The target was YgiN, a quinol monooxygenase from Actinomycetes.

Target sequence: MTVDRGQWTLLEAQPGKGDVLAEFLRECHGLAASETGTVAWLALRLSETTFGLLATFQGEPARRVHLAGAIPAGIAHAAGELLAGEPDSRPVDILGAT

Starting design, a 76-residue minibinder: ERRRERESKRARRRAKRELFRAVREMQKQMKEQFKKMFRRNGGDGDDSEEDPAEYQEDRLKFFLDMLEKLEELEQQ

The site lay mainly on two helical stretches of the target. One mixed charged D19, E23, R26 and E27 with nonpolar V20, F24, C28 and L31. The other ran from A68 to E81 and was rich in alanine and glycine. Target K17, R45 and E48 lay outside these helices. All structures and effects described here were computed, not measured.

Were the binder to take on M30G+R59E, the predicted result would be a loss of binding. The swaps removed a nonpolar side chain from helix 1 and reversed a charge on helix 2. Neither this variant nor the start could be placed reliably on the target, so contacts offered no explanation. The start remained the working design.

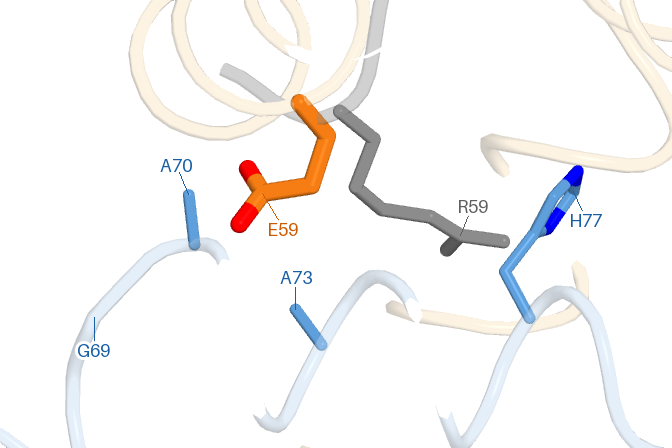
Binder swap R59E near target G69, A70, A73 and H77, with the old side chain gray, the new one orange and target residues blue. Throughout, dashed lines are the polar contacts of just the one model drawn; the text goes by what most predictions agree on, which may be fewer bonds.

For A11R+K16R, binding was expected to be far stronger than the working design's. A well-defined complex appeared. On binder helix 1, R11 formed salt bridges with target D19 and E48, despite the like charge of target R45 nearby, and R16 rested against target E23. Arginine's reach and positive charge probably suited this acidic patch, though neither swap was tested alone. This variant became the working design.

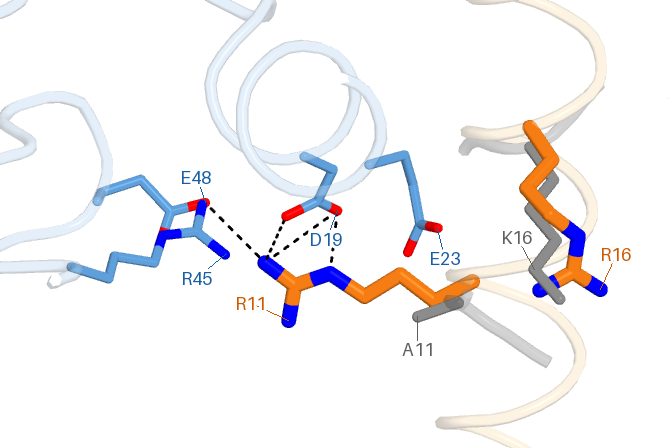
Binder swaps A11R+K16R with target D19, E23, R45 and E48.

The R59S+M66L variant, set against the working design, was a weaker predicted binder. On helix 2, R59 had hydrogen-bonded to the backbone of target A68 and lain against A73, whereas serine only grazed target H77. Leucine at 66 kept methionine's contacts with target F24 and E27. Binder K69 gained a salt bridge to target E27, but binder M26 and F62 lost target H77 and I71, respectively. Neither swap was kept.

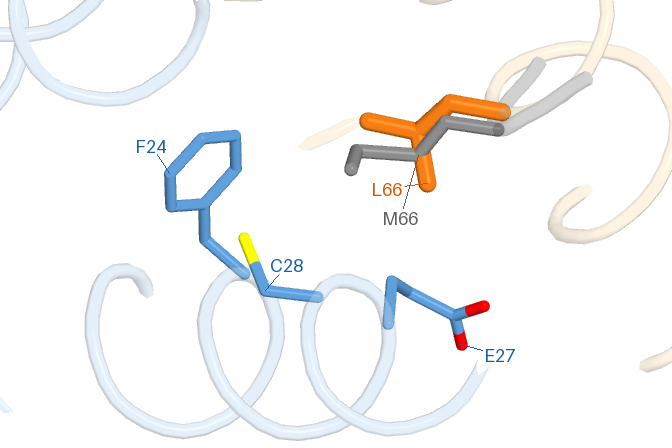
Binder swap M66L with target F24, E27 and C28.

In simulations of the complex, E25R+M26L was predicted to bind more favorably than the working design. On helix 1, E25 had hardly met target E81, while R25 formed a salt bridge with it, plausibly turning repulsion into attraction. L26 retained methionine's backbone hydrogen bond to target H77 and its packing against H77, A78 and E81, though not L82. Binder F63 also gained contact with target G74. Credit could not be divided between the swaps, and both joined the working design.

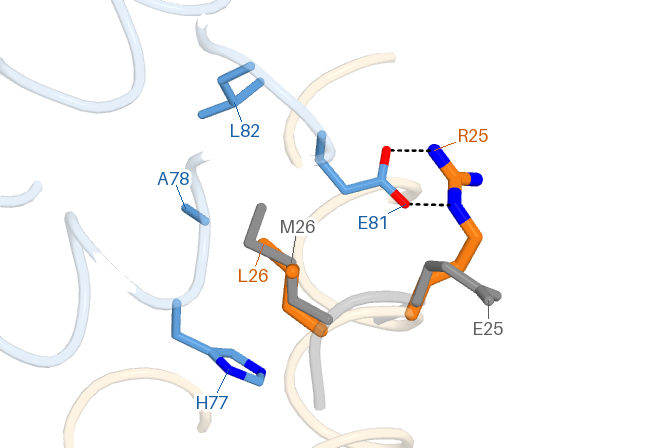
Binder swaps E25R+M26L with target H77, A78, E81 and L82.

For R11A+F63N, the computed affinity seemed far lower than the working design's. No reliable binding mode remained. Alanine could not supply R11's salt bridges to target D19 and E48, and polar asparagine was probably a poor substitute for the ring that had covered target G74 and H77. Either loss might have been responsible, and the variant was dropped.

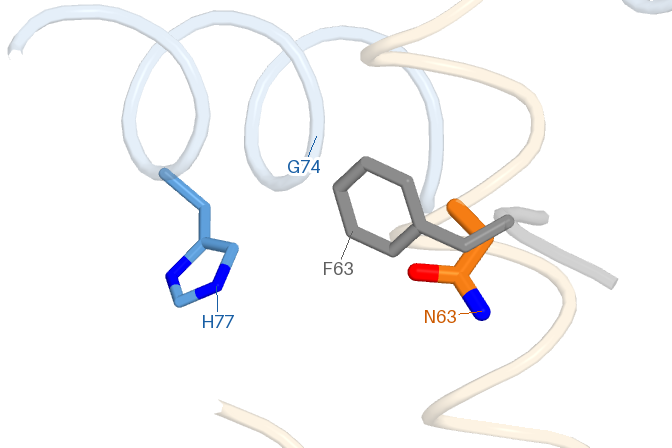
Binder swap F63N, laid onto the earlier design's pose, with target G74 and H77.

With R59S+L73R, the predicted strength of binding shrank sharply. On helix 2, R73 turned leucine's faint contact with target E27 into a salt bridge. S59 hydrogen-bonded to target H77 but gave up arginine's hold on A68, A70 and A73, while binder L26 lost target H77 and binder F62 lost target C28. The new polar contacts apparently did not compensate, and the working design stood.

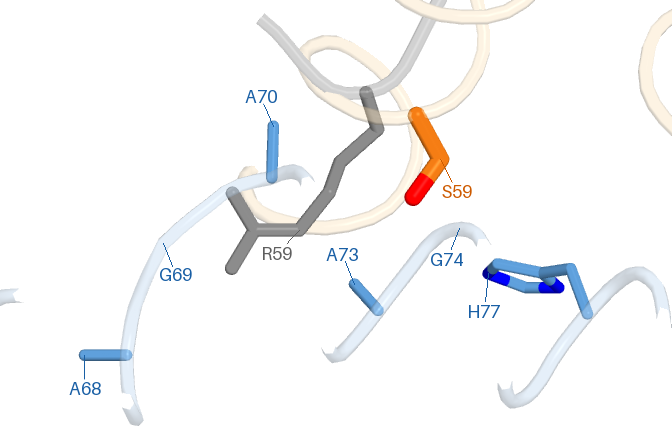
Binder swap R59S with target A68, A70, A73 and H77.

Adopting R59S+F62L would, by prediction, bring a large loss of binding. Binder F62 had nestled among target F24, C28, L31, A70, I71 and G74, spanning both helical stretches, but leucine merely brushed A70. Serine again lost the bond to target A68, and binder L26 separated from target H77. The smaller side chains probably left this surface poorly filled, and neither was retained.

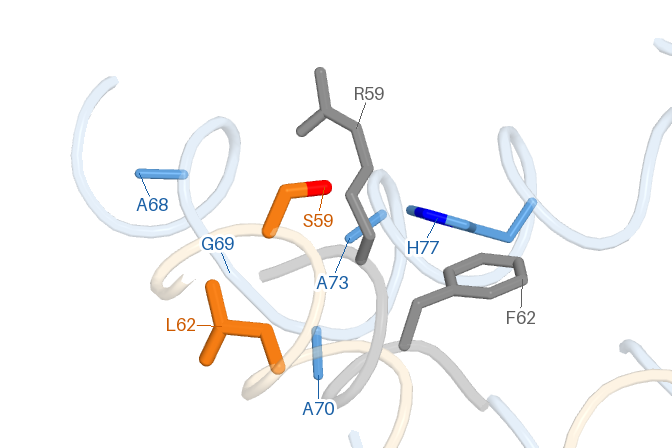
Binder swaps R59S+F62L, with the old binder laid onto the new pose, near target A68, A70, A73 and H77.

For Q29R+F62L, we expected much weaker binding than the working design's. Binder R29 made a salt bridge to target E81, which glutamine had only skimmed, and binder R16 gained bridges to target E23 and E27. However, L62 had no lasting contact with the target, and binder M66 lost target F24. This suggested that extra charge pairs could not replace the aromatic packing. The variant was set aside.

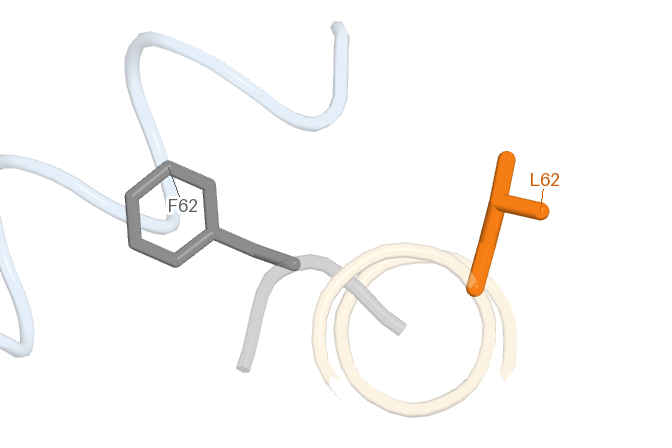
Binder swap F62L, with the old binder laid onto the new pose and no target residue close enough to draw.

Compared with the working design, R12A+D65F was modelled as a far weaker binder. It had no dependable placement. Binder R12 had formed a salt bridge with target E23 and lain along R26, while binder D65 had scarcely reached target L31. Losing the bridge was a plausible cause, but the added phenylalanine could not be ruled out. Both swaps were discarded.

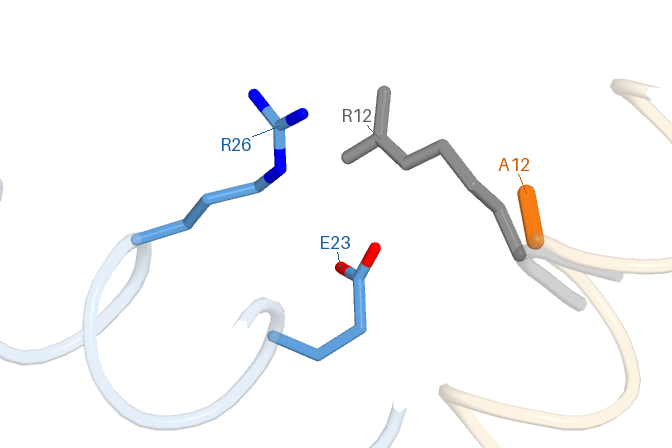
Binder swap R12A, laid onto the earlier design's pose, with target E23 and R26.

In the simulated complex, R12L+R25Y was predicted to bind far less favorably than the working design. Its position on the target became uncertain. The two arginines had paired with target E23 and E81, and uncharged replacements could make neither salt bridge, which probably loosened helix 1 at two separate points. The arginines stayed.

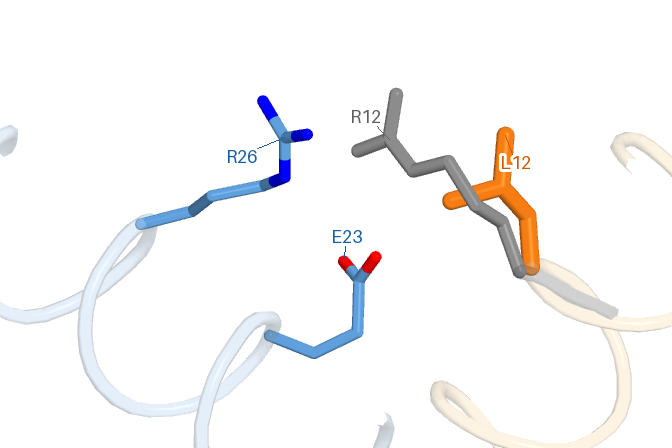
Binder swap R12L, laid onto the earlier design's pose, with target E23 and R26.

The predicted affinity of L26F+D58W appeared much lower than the working design's. F26 reproduced leucine's contacts with target H77, A78 and E81. W58 pressed against target G69 and A70, where aspartate had made little contact, but neighboring binder R59 lost target A68 and A70. The bulky tryptophan may have displaced it. The working design was unchanged.

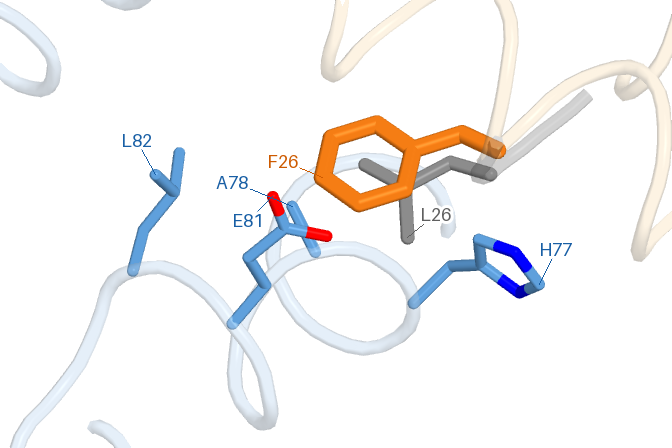
Binder swap L26F with target H77, A78, E81 and L82.

For R16K+F63Q, computed binding strength fell steeply. Lysine kept arginine's contact with target E23. Q63 still met target H77 and added a hydrogen bond, but no longer covered G74. Binder L26 and R59 also lost their hydrogen bonds to target H77 and A68. The contacts pointed to the missing ring, without isolating it, and both swaps were dropped.

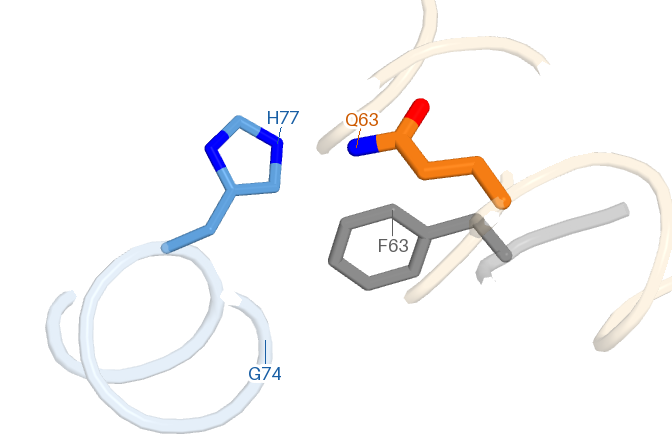
Binder swap F63Q with target G74 and H77.

Were the binder to carry A15V+L70F, the modelled result would be a large drop in binding. A15 had sat against target D19, and L70 against target E27. Both replacements were bulkier and might have crowded the interface, but there was no trustworthy complex in which to check. Neither was carried forward.

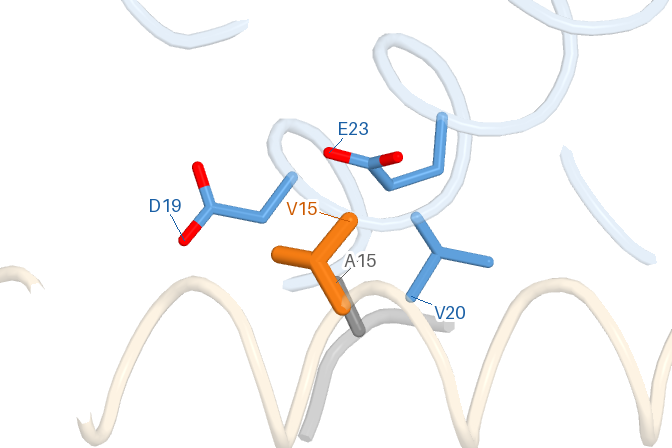
Binder swap A15V, laid onto the earlier design's pose, with target D19, V20 and E23.

The D58H+K69Y variant was expected to bind far more weakly than the working design. Y69 leaned on target E27, which lysine had only grazed, and H58 stayed as marginal to target A70 as aspartate had been. Yet binder R59 again lost target A68 and A70, and binder F62 lost target I71. Any damage seemed indirect, and the variant was not kept.

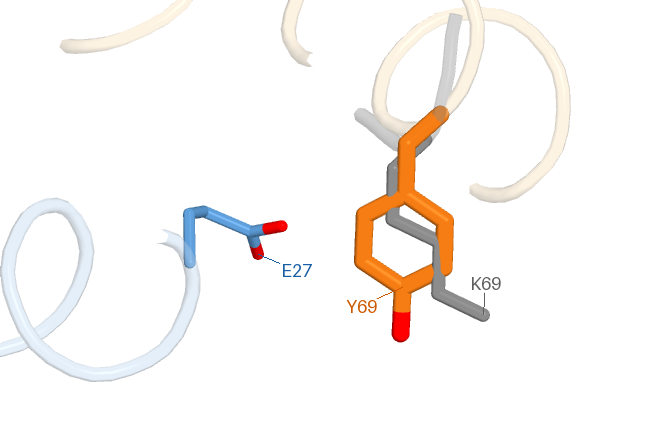
Binder swap K69Y with target E27.

Set beside the working design, L19V+F63N was a much poorer predicted binder. It could not be positioned with confidence. Binder L19 had fitted against target V20, E23 and F24, which the shorter valine might not reach, and asparagine again removed the ring facing target G74 and H77. The working design was retained.

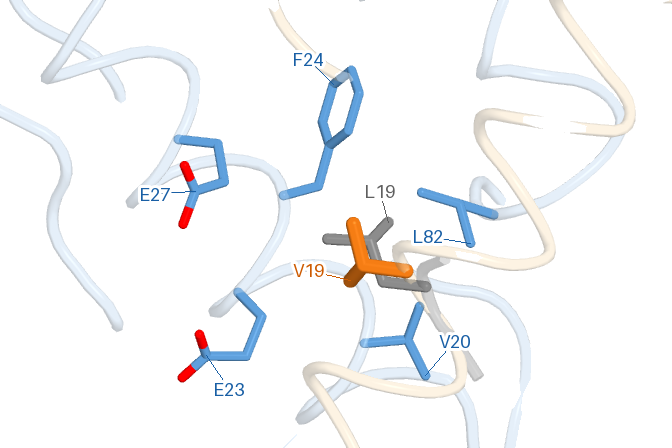
Binder swap L19V with target V20, E23, F24, E27 and L82.

In simulations, Q29S+D58L was predicted to bind much less favorably than the working design. Serine lost glutamine's slight contacts with target H77 and E81. L58 settled against target G69 and A70, while binder R59 lost target A68 and A70. Every variant at position 58 shared that loss, suggesting that D58 helped orient its arginine neighbor. These swaps were also dropped.

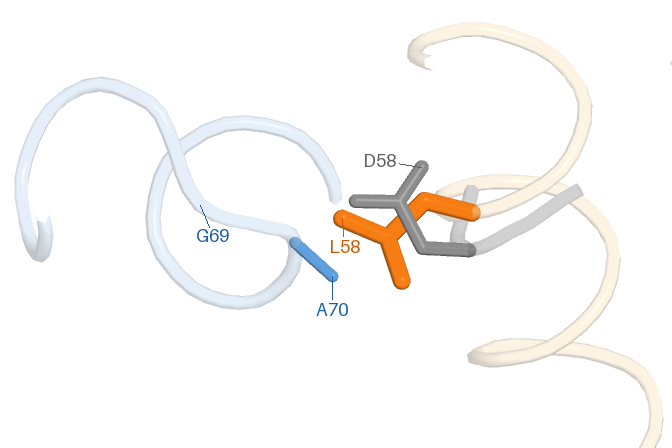
Binder swap D58L with target G69 and A70.

The best design overall was A11R+K16R+E25R+M26L, with a confidently modelled interface and far better predicted binding than the start.

Final sequence: ERRRERESKRRRRRARRELFRAVRRLQKQMKEQFKKMFRRNGGDGDDSEEDPAEYQEDRLKFFLDMLEKLEELEQQ

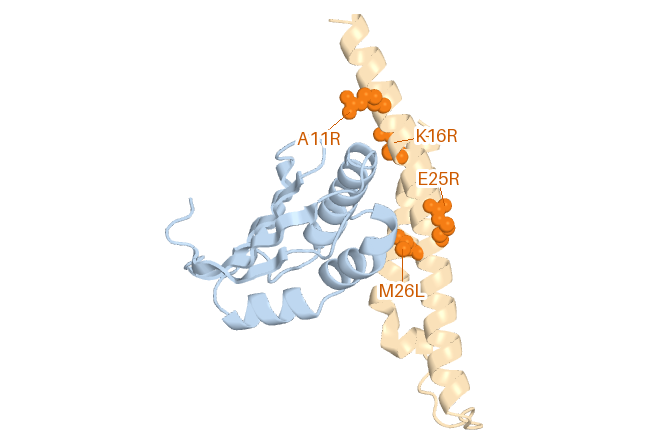
The whole final complex, with the target pale blue, the binder pale orange and the side chains of A11R+K16R+E25R+M26L as orange spheres.

The predictions favored a nonpolar core flanked by charge pairs. On binder helix 1, that meant arginines at 11, 12 and 16 facing target D19, E23 and E48, another at 25 facing target E81, and glutamate at 18 paired with target K17. Small A15 and nonpolar L19, L26 and M30 supplied that helix's packing. On binder helix 2, they favored phenylalanine at 62 between the target helices and at 63 over target G74 and H77, arginine at 59 reaching the target A68 backbone, and nonpolar M66 and L70 alongside. Since swaps came in pairs, these individual roles remained inferences. The predictions argued against replacing binder D58, removing the bridging arginines, or trading the aromatic rings and the R59 backbone bond for new polar contacts at the edge.